# Substitutions in a minibinder against phosphinothricin acetyltransferase

The binder covered a patch of *Melghiribacillus thermohalophilus* phosphinothricin acetyltransferase comprising a turn between two strands, neighbouring loops and part of a helix. All structures and changes in binding came from computation, not experiment.

Target sequence: MIIREAQEQDFKAILNIMNFYIQNTTYTFTTEIQTMEKLTRWYHQLGSRYPFLVADLHGVIAGYAYLSPYRPKEAYQHTAELTIYLDRAYQGKGVGGKLMKAILDQAAERNFHTVISVITSDNRSSIAFHKRFGFQYAGELKEVGYKKNSWISTVYYQWMSSRNR

Starting binder sequence: NEKEIIEDIKELIEVIKIVAEYYVKDGDPNIDDYIKKMEKKIKKFEKEIEKNGGSEEVKKLFKKLKKEFKKLKKEVKEYEKKQ

The two are predicted to dock like this:
Amino acid sequence: MIIREAQEQDFKAILNIMNFYIQNTTYTFTTEIQTMEKLTRWYHQLGSRYPFLVADLHGVIAGYAYLSPYRPKEAYQHTAELTIYLDRAYQGKGVGGKLMKAILDQAAERNFHTVISVITSDNRSSIAFHKRFGFQYAGELKEVGYKKNSWISTVYYQWMSSRNR
Amino acid sequence: NEKEIIEDIKELIEVIKIVAEYYVKDGDPNIDDYIKKMEKKIKKFEKEIEKNGGSEEVKKLFKKLKKEFKKLKKEVKEYEKKQ
């Protein structure tokens, strides 16, 4: 298994993972199907500042992770948001841990001070997963999302870079 | 280097089994691309084994890899017929 920067040839597989979670879960508040055009535009908007990684298992993309701007104001420039998803077939096989380690190593290398994950409250496995990688609880916004006939809270988990300041 | 070849073949066998078990049933749009990539990898292993030789373990694993890949291709064809 290789953890590497995403390439345009991976986008079809990344879309398949994204759209599975969009259509079939409450783990993202995105409701519109992602398209090749939108993903390509998003990838280029992230640019070289924000890593976009894939887990490559002999040409099969088992998951992806990326950093993105936390908020648009300049004061937040040292804070990134983490997005990480696995193809459901690869859950519980160590792929997530390797992706998480790699994306957090990239966050430290690129001098991000802190990384925020925003997780839907019903996604208990993601919450447990983030805790194992040194994220700490930072808050909850109650019932801010509505999807699949349910009001869903968001929980915030925060990783602090160990680099000296 | 034989240790790395053994690990790569075992990993590819596992990937083939996952694709057969989960992706074929779901009609994953990337199946044809994955088949092409797997075929290229299997051809690379075959050439490496022919050139450098291989232990009995490598040869047994490579036979298993080809068998699992053949099974996967059959399942993909059967799925496509039902569409």

The 83-residue binder faced the target with its first two helices and their connecting loop. Each mutant was made from the running best and compared with it.

## Asn30Leu + Met38Phe

Asn30Leu + Met38Phe was predicted to bind better and became the running best. In helix 2, Leu30 still packed against target Lys12 and Ala13 but gave up asparagine's hydrogen bond to the Ala13 backbone. Phe38 rested on target Val60, which methionine had only grazed, and binder Val15 reached target Leu57. Added nonpolar contact probably outweighed the lost hydrogen bonds, including those from binder Asp28 and Pro29. Asp28 also ceased to crowd the like-charged target Asp87.

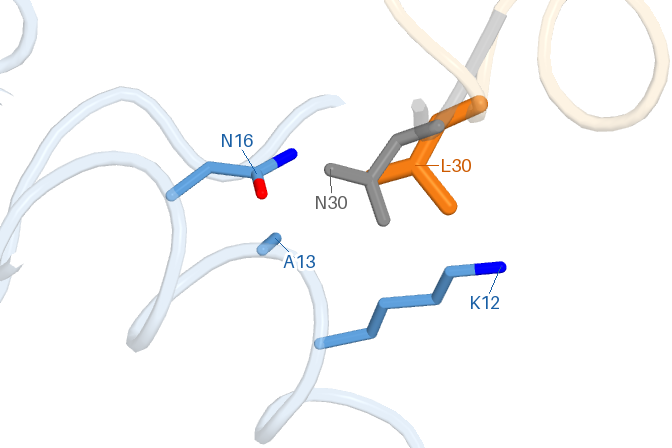
Asn30Leu is shown beside target Lys12, Ala13 and Asn16, with the old side chain gray, the new one orange and the target blue. Each close-up shows one of several predicted models, with close polar atoms joined by dashes; the text goes by what most predictions agree on, which may be fewer bonds.

## Leu12Tyr + Val15Trp

Leu12Tyr + Val15Trp ranked far worse. In helix 1, Leu12 had lain against target His58, and Val15 against Leu57 and Val60. The mutant had no reliable pose, so crowding by the larger rings was only a plausible explanation.

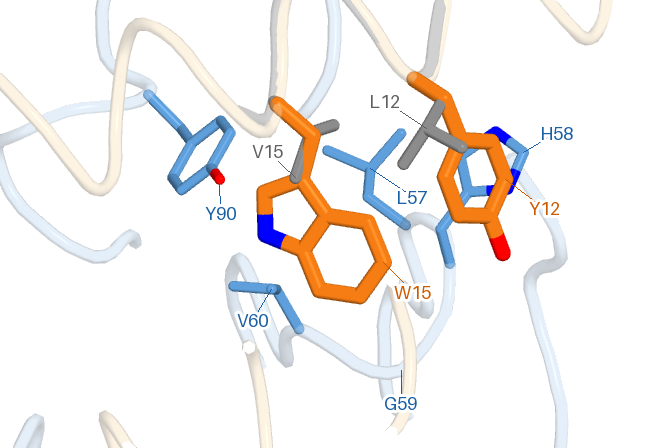
Leu12Tyr + Val15Trp is overlaid on the earlier pose near target Leu57, His58 and Val60.

## Asp26Glu + Lys41Arg

Asp26Glu + Lys41Arg left predicted affinity about unchanged and was not kept. Glu26, in helix 1, preserved the salt bridge to target Arg88. Arg41, in helix 2, hydrogen-bonded to target His58 as lysine had, though without its packing. Both substitutions conserved charge, consistent with the similar ranking.

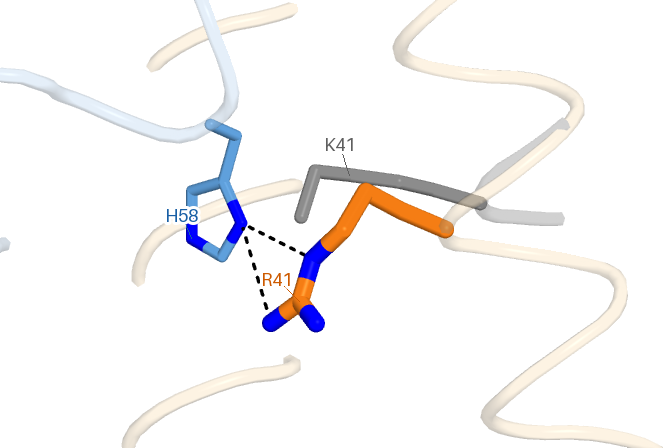
Lys41Arg is shown beside target His58.

## Val15Ala + Pro29Phe + Leu30Met

Val15Ala + Pro29Phe + Leu30Met gave a large predicted loss, and no dependable pose emerged. Alanine may have been too short to replace Val15 against target Leu57 and Val60. However, the loop also lost its rigid proline, near target Asn16, and methionine replaced the leucine on target Lys12 and Ala13, leaving the cause unresolved.

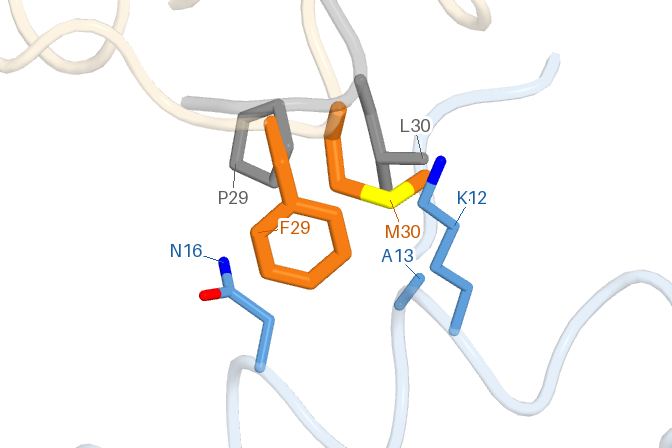
Pro29Phe and Leu30Met are shown near target Lys12, Ala13 and Asn16.

## Leu12Lys + Val19Ile + Asp26Gln

Leu12Lys + Val19Ile + Asp26Gln scored below the running best. Lys12 still packed against target His58, and Ile19, like valine, scarcely reached target Val60. Neutral Gln26 reduced the salt bridge with target Arg88 to a hydrogen bond. Binder Phe38 also traded Val60 for His58, and Lys41 lost its hydrogen bond to His58. Any of these losses could have contributed.

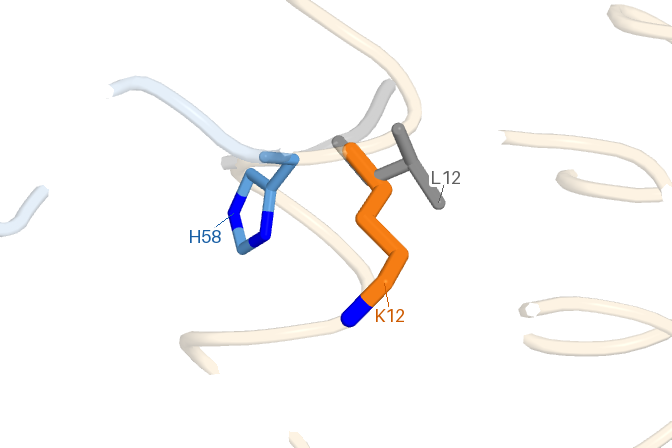
Leu12Lys is shown beside target His58.

## Leu30Asn + Ile31Ala + Lys41Arg

Leu30Asn + Ile31Ala + Lys41Arg was predicted to bind worse. Asn30 hydrogen-bonded to target Asn16 instead of packing against Lys12 and Ala13, and binder Tyr23 left target Val60. Position 31 made no lasting target contact with either side chain, while Arg41 kept only the hydrogen bond to target His58. The result again suggested a preference for leucine at position 30.

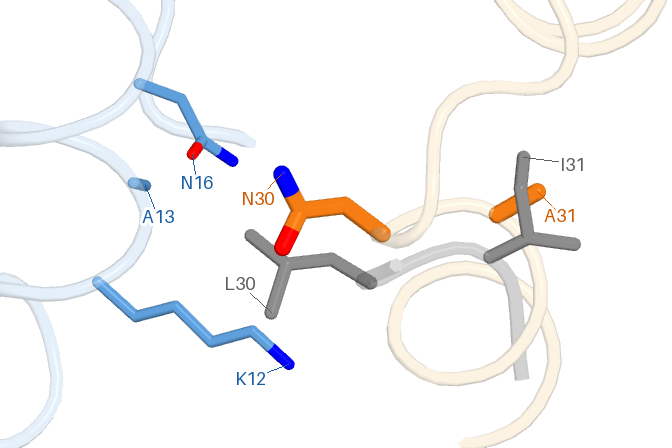
Leu30Asn + Ile31Ala is shown near target Lys12, Ala13 and Asn16.

## Val19Glu + Glu39Lys + Lys41Arg

Val19Glu + Glu39Lys + Lys41Arg ranked better, and all three were carried forward. Where valine in helix 1 had just brushed target Val60, the longer, polar Glu19 hydrogen-bonded to target Tyr90. Position 39 remained out of steady contact, and Arg41 both bonded to and packed against target His58. Binder Glu14 gained a salt bridge to target Lys93 and Ile18 reached target Ala89, while Tyr23 left target Val60 and Asp87. Glu19 was a plausible contributor, since Lys41Arg had accompanied no earlier gain, but it was never tested alone.

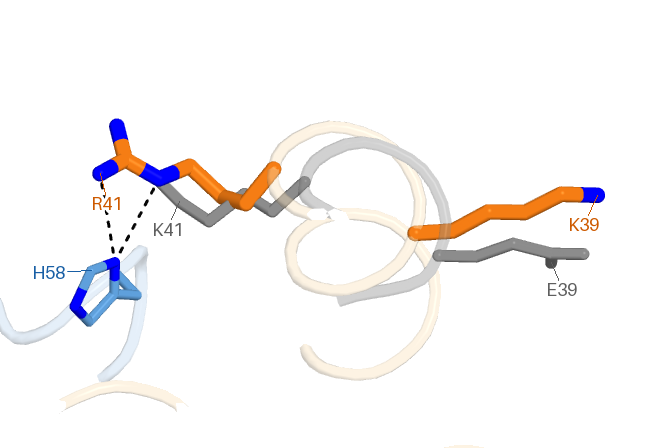
Glu39Lys and Lys41Arg are shown with target His58.

## Val15Trp + Tyr34Lys

With Val15Trp + Tyr34Lys, predicted affinity decreased sharply. Trp15 kept target Leu57 but exchanged Val60 for Tyr90, Lys93 and Val95. In helix 2, Lys34 left target Gly59, stayed on Val60, reached Tyr90 and formed a salt bridge with Asp87. Elsewhere, binder Asp28 approached the like-charged Asp87, Glu11 stopped packing against His58, and Glu14 lost its salt bridge. The new contacts apparently did not compensate for disturbing the fit around the target's turn.

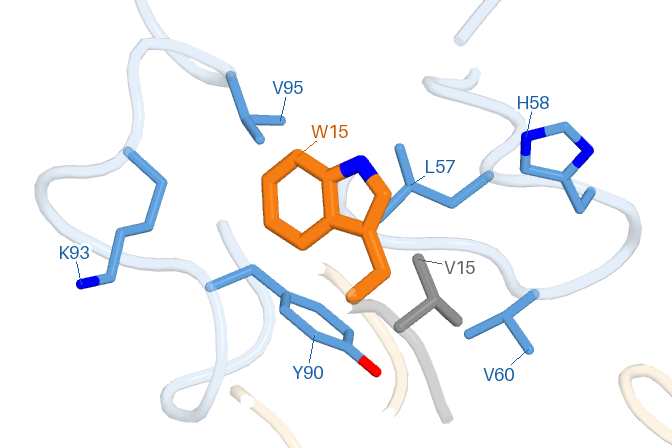
Val15Trp is shown among target Leu57, Val60, Tyr90, Lys93 and Val95.

## Asp8Tyr + Glu11Tyr

Asp8Tyr + Glu11Tyr scored far below the running best and could not be placed with confidence. In helix 1, Asp8 had made a backbone hydrogen bond to target His58. Glu11 had bonded to His58 and the backbone of target Met1 while packing against Leu57 and His58. A bulky tyrosine probably could not reproduce the carboxylate's arrangement.

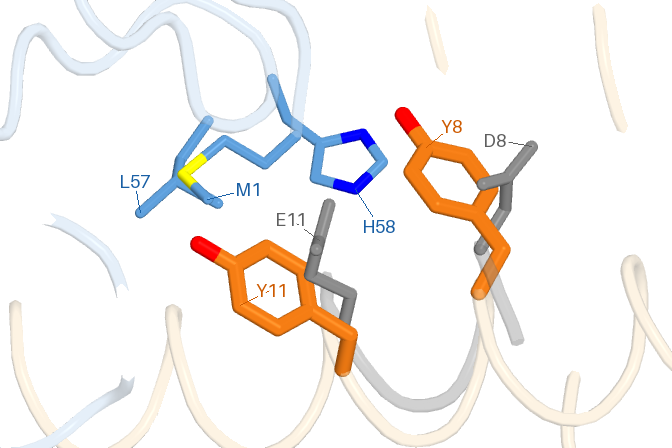
Asp8Tyr + Glu11Tyr is overlaid on the earlier pose near target Met1, Leu57 and His58.

## Leu12Tyr + Tyr34Thr

Leu12Tyr + Tyr34Thr was predicted to bind much worse. Tyr12 packed against target His58, as leucine had, but the short Thr34 hardly reached the Gly59–Val60 surface that tyrosine had covered. The Glu14 salt bridge and the Arg41 hydrogen bond also disappeared. Losing the ring at position 34 was a likely cause, although Leu12Tyr had already appeared in another large predicted loss.

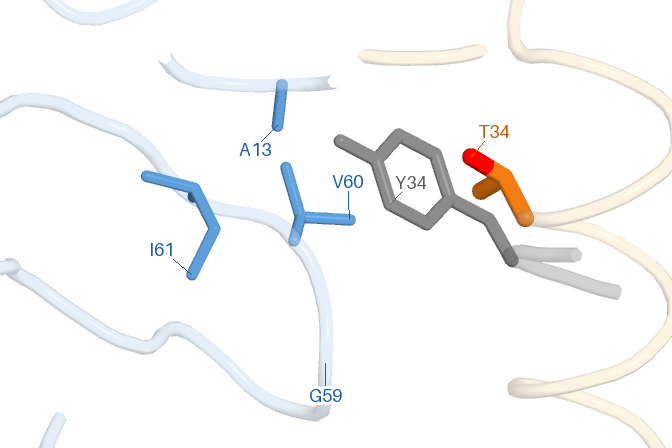
Tyr34Thr is shown near target Ala13, Gly59, Val60 and Ile61.

## Leu30Glu + Ser55Thr

Leu30Glu + Ser55Thr ranked much worse, with no trustworthy pose. Ser55 lay in a binder loop without steady target contact, so suspicion fell on Glu30. Leucine had packed against target Lys12 and Ala13, and a charged group may have suited that packing poorly despite the nearby lysine.

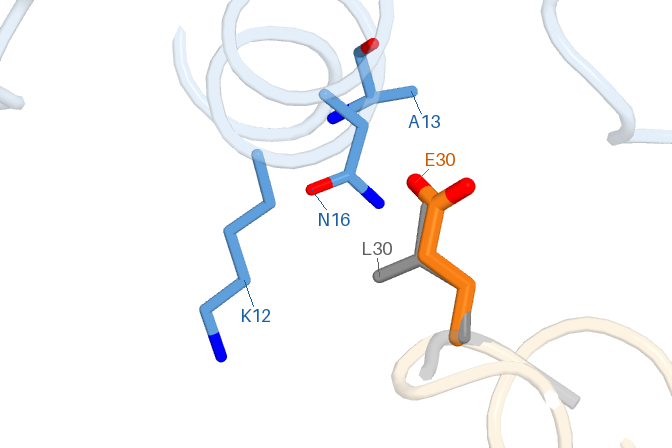
Leu30Glu is overlaid on the earlier pose near target Lys12, Ala13 and Asn16.

## Glu11Ile + Phe38Tyr

Glu11Ile + Phe38Tyr produced a steep predicted loss and an uncertain placement. Isoleucine could not make the side-chain hydrogen bonds of Glu11 to target Met1 and His58, while Tyr38 added a hydroxyl to the ring that had packed against target Val60. Either could have been responsible.

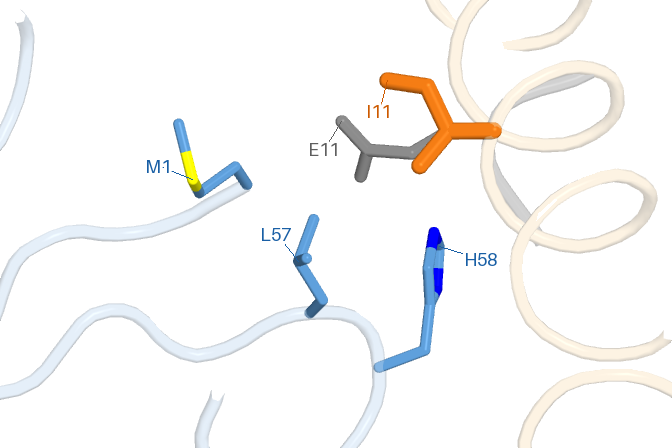
Glu11Ile is overlaid on the earlier pose near target Met1, Leu57 and His58.

## Glu11Arg + Leu12Phe

Glu11Arg + Leu12Phe scored well below the running best, by a large margin, and also lacked a reliable pose. Both original residues had contacted target His58. Arginine reversed the charge at position 11 and put hydrogen-bond donors in place of acceptors, probably a mismatch for the target's Met1 backbone. Phenylalanine added bulk next door.

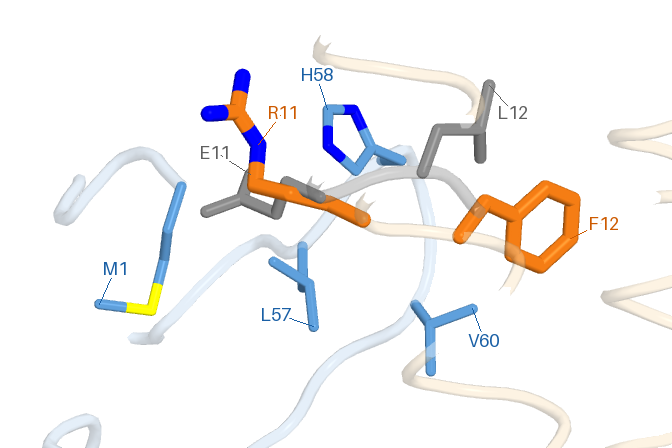
Glu11Arg + Leu12Phe is shown near target Met1, Leu57, His58 and Val60.

## Glu11Asp + Glu14Thr

Predicted affinity decreased with Glu11Asp + Glu14Thr. Aspartate kept the charge but, one methylene shorter, only skimmed target Met1 and His58, without glutamate's hydrogen bonds. Thr14 lost the salt bridge to target Lys93. Reach, as well as charge, seemed to matter at position 11.

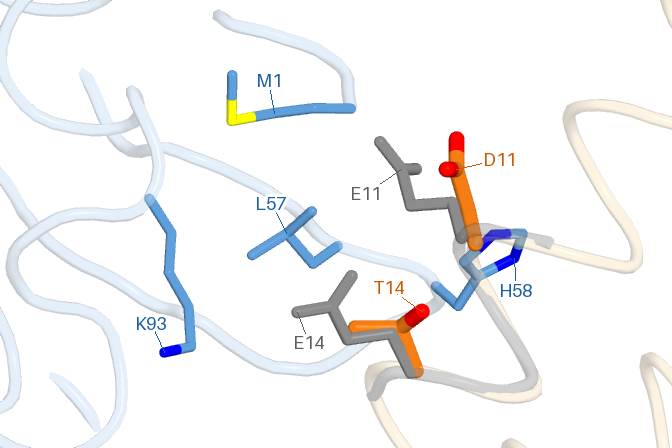
Glu11Asp + Glu14Thr is shown near target Met1, Leu57, His58 and Lys93.

## Arg41Ser + Phe45Leu

Arg41Ser + Phe45Leu ranked worse. The short Ser41 lost arginine's contacts with target His58, and position 45, further along helix 2, had no steady target contact before or after. The binder shifted: Asp8 and Lys73 gained hydrogen bonds to His58, and Phe69 met target Val60. These apparently did not offset the separation of Asp26 from target Arg88 and of Leu30 from target Lys12 and Ala13.

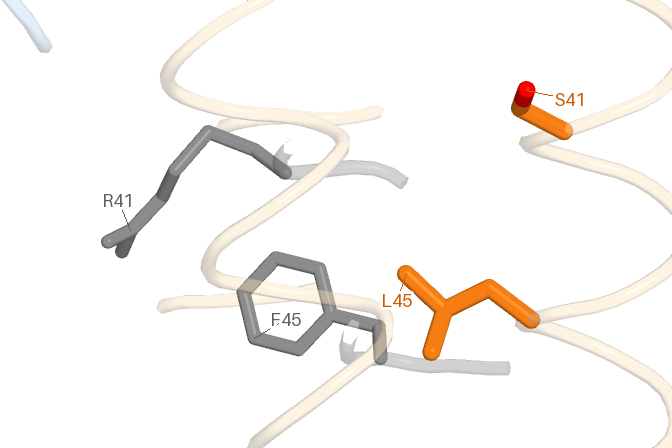
Arg41Ser + Phe45Leu is shown with the old binder overlaid on the new pose and no target residue near enough to draw.

## Asp8Leu + Ile13Val

Asp8Leu + Ile13Val gave a predicted gain and became the running best. Leu8 retained the backbone hydrogen bond to target His58 and added packing against it, plausibly explaining the gain. Position 13, also in helix 1, made no steady target contact either way. The salt bridge from Glu14 to target Lys93 was lost, suggesting that it was dispensable.

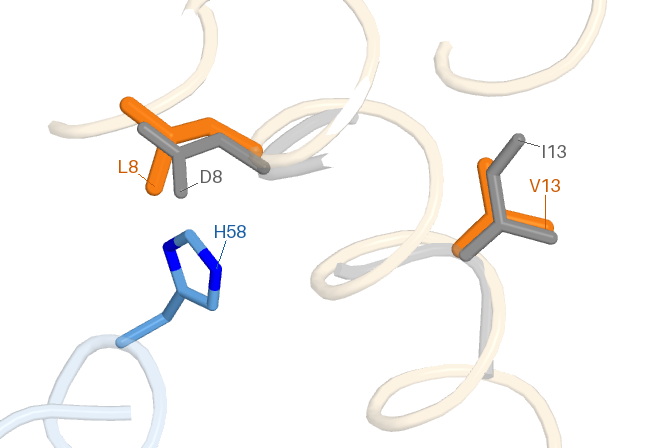
Asp8Leu + Ile13Val is shown near target His58.

## The final design and the target's preferences

The best design overall carried Asp8Leu + Ile13Val + Val19Glu + Asn30Leu + Met38Phe + Glu39Lys + Lys41Arg. It was predicted to bind far better than the start, with a confidently modelled interface.

Final binder sequence: NEKEIIELIKELVEVIKIEAEYYVKDGDPLIDDYIKKFKKRIKKFEKEIEKNGGSEEVKKLFKKLKKEFKKLKKEVKEYEKKQ

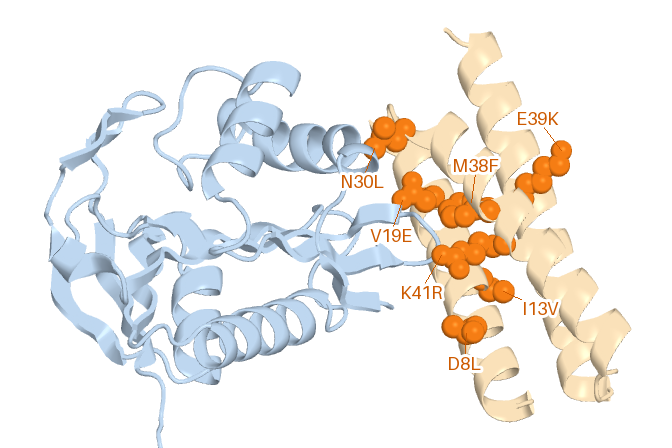
The final complex is shown with the target pale blue, the binder pale orange and the substituted side chains as orange spheres.

Because substitutions always came in groups, preferences at single positions remained inferences. The predictions favored a close fit around the target's Leu57–Val60 turn. On the binder, this meant leucines at positions 8 and 12 against His58, a compact valine at 15 against Leu57 and Val60, and aromatic rings at 34 and 38 over Val60. Glutamate at 11, bonding to Met1 and His58, appeared especially important, as every mutant replacing it ranked worse.

Beyond the turn, the predictions favored leucine at 30 on target Lys12 and Ala13, glutamate at 19 toward Tyr90, and an acidic residue at 26 opposite Arg88, with binder Ile18 and Tyr22 covering target Ala89. They disfavored aromatic rings at 12 and 15, shrinking the side chains at 11, 15, 34 or 41, and asparagine or glutamate at 30.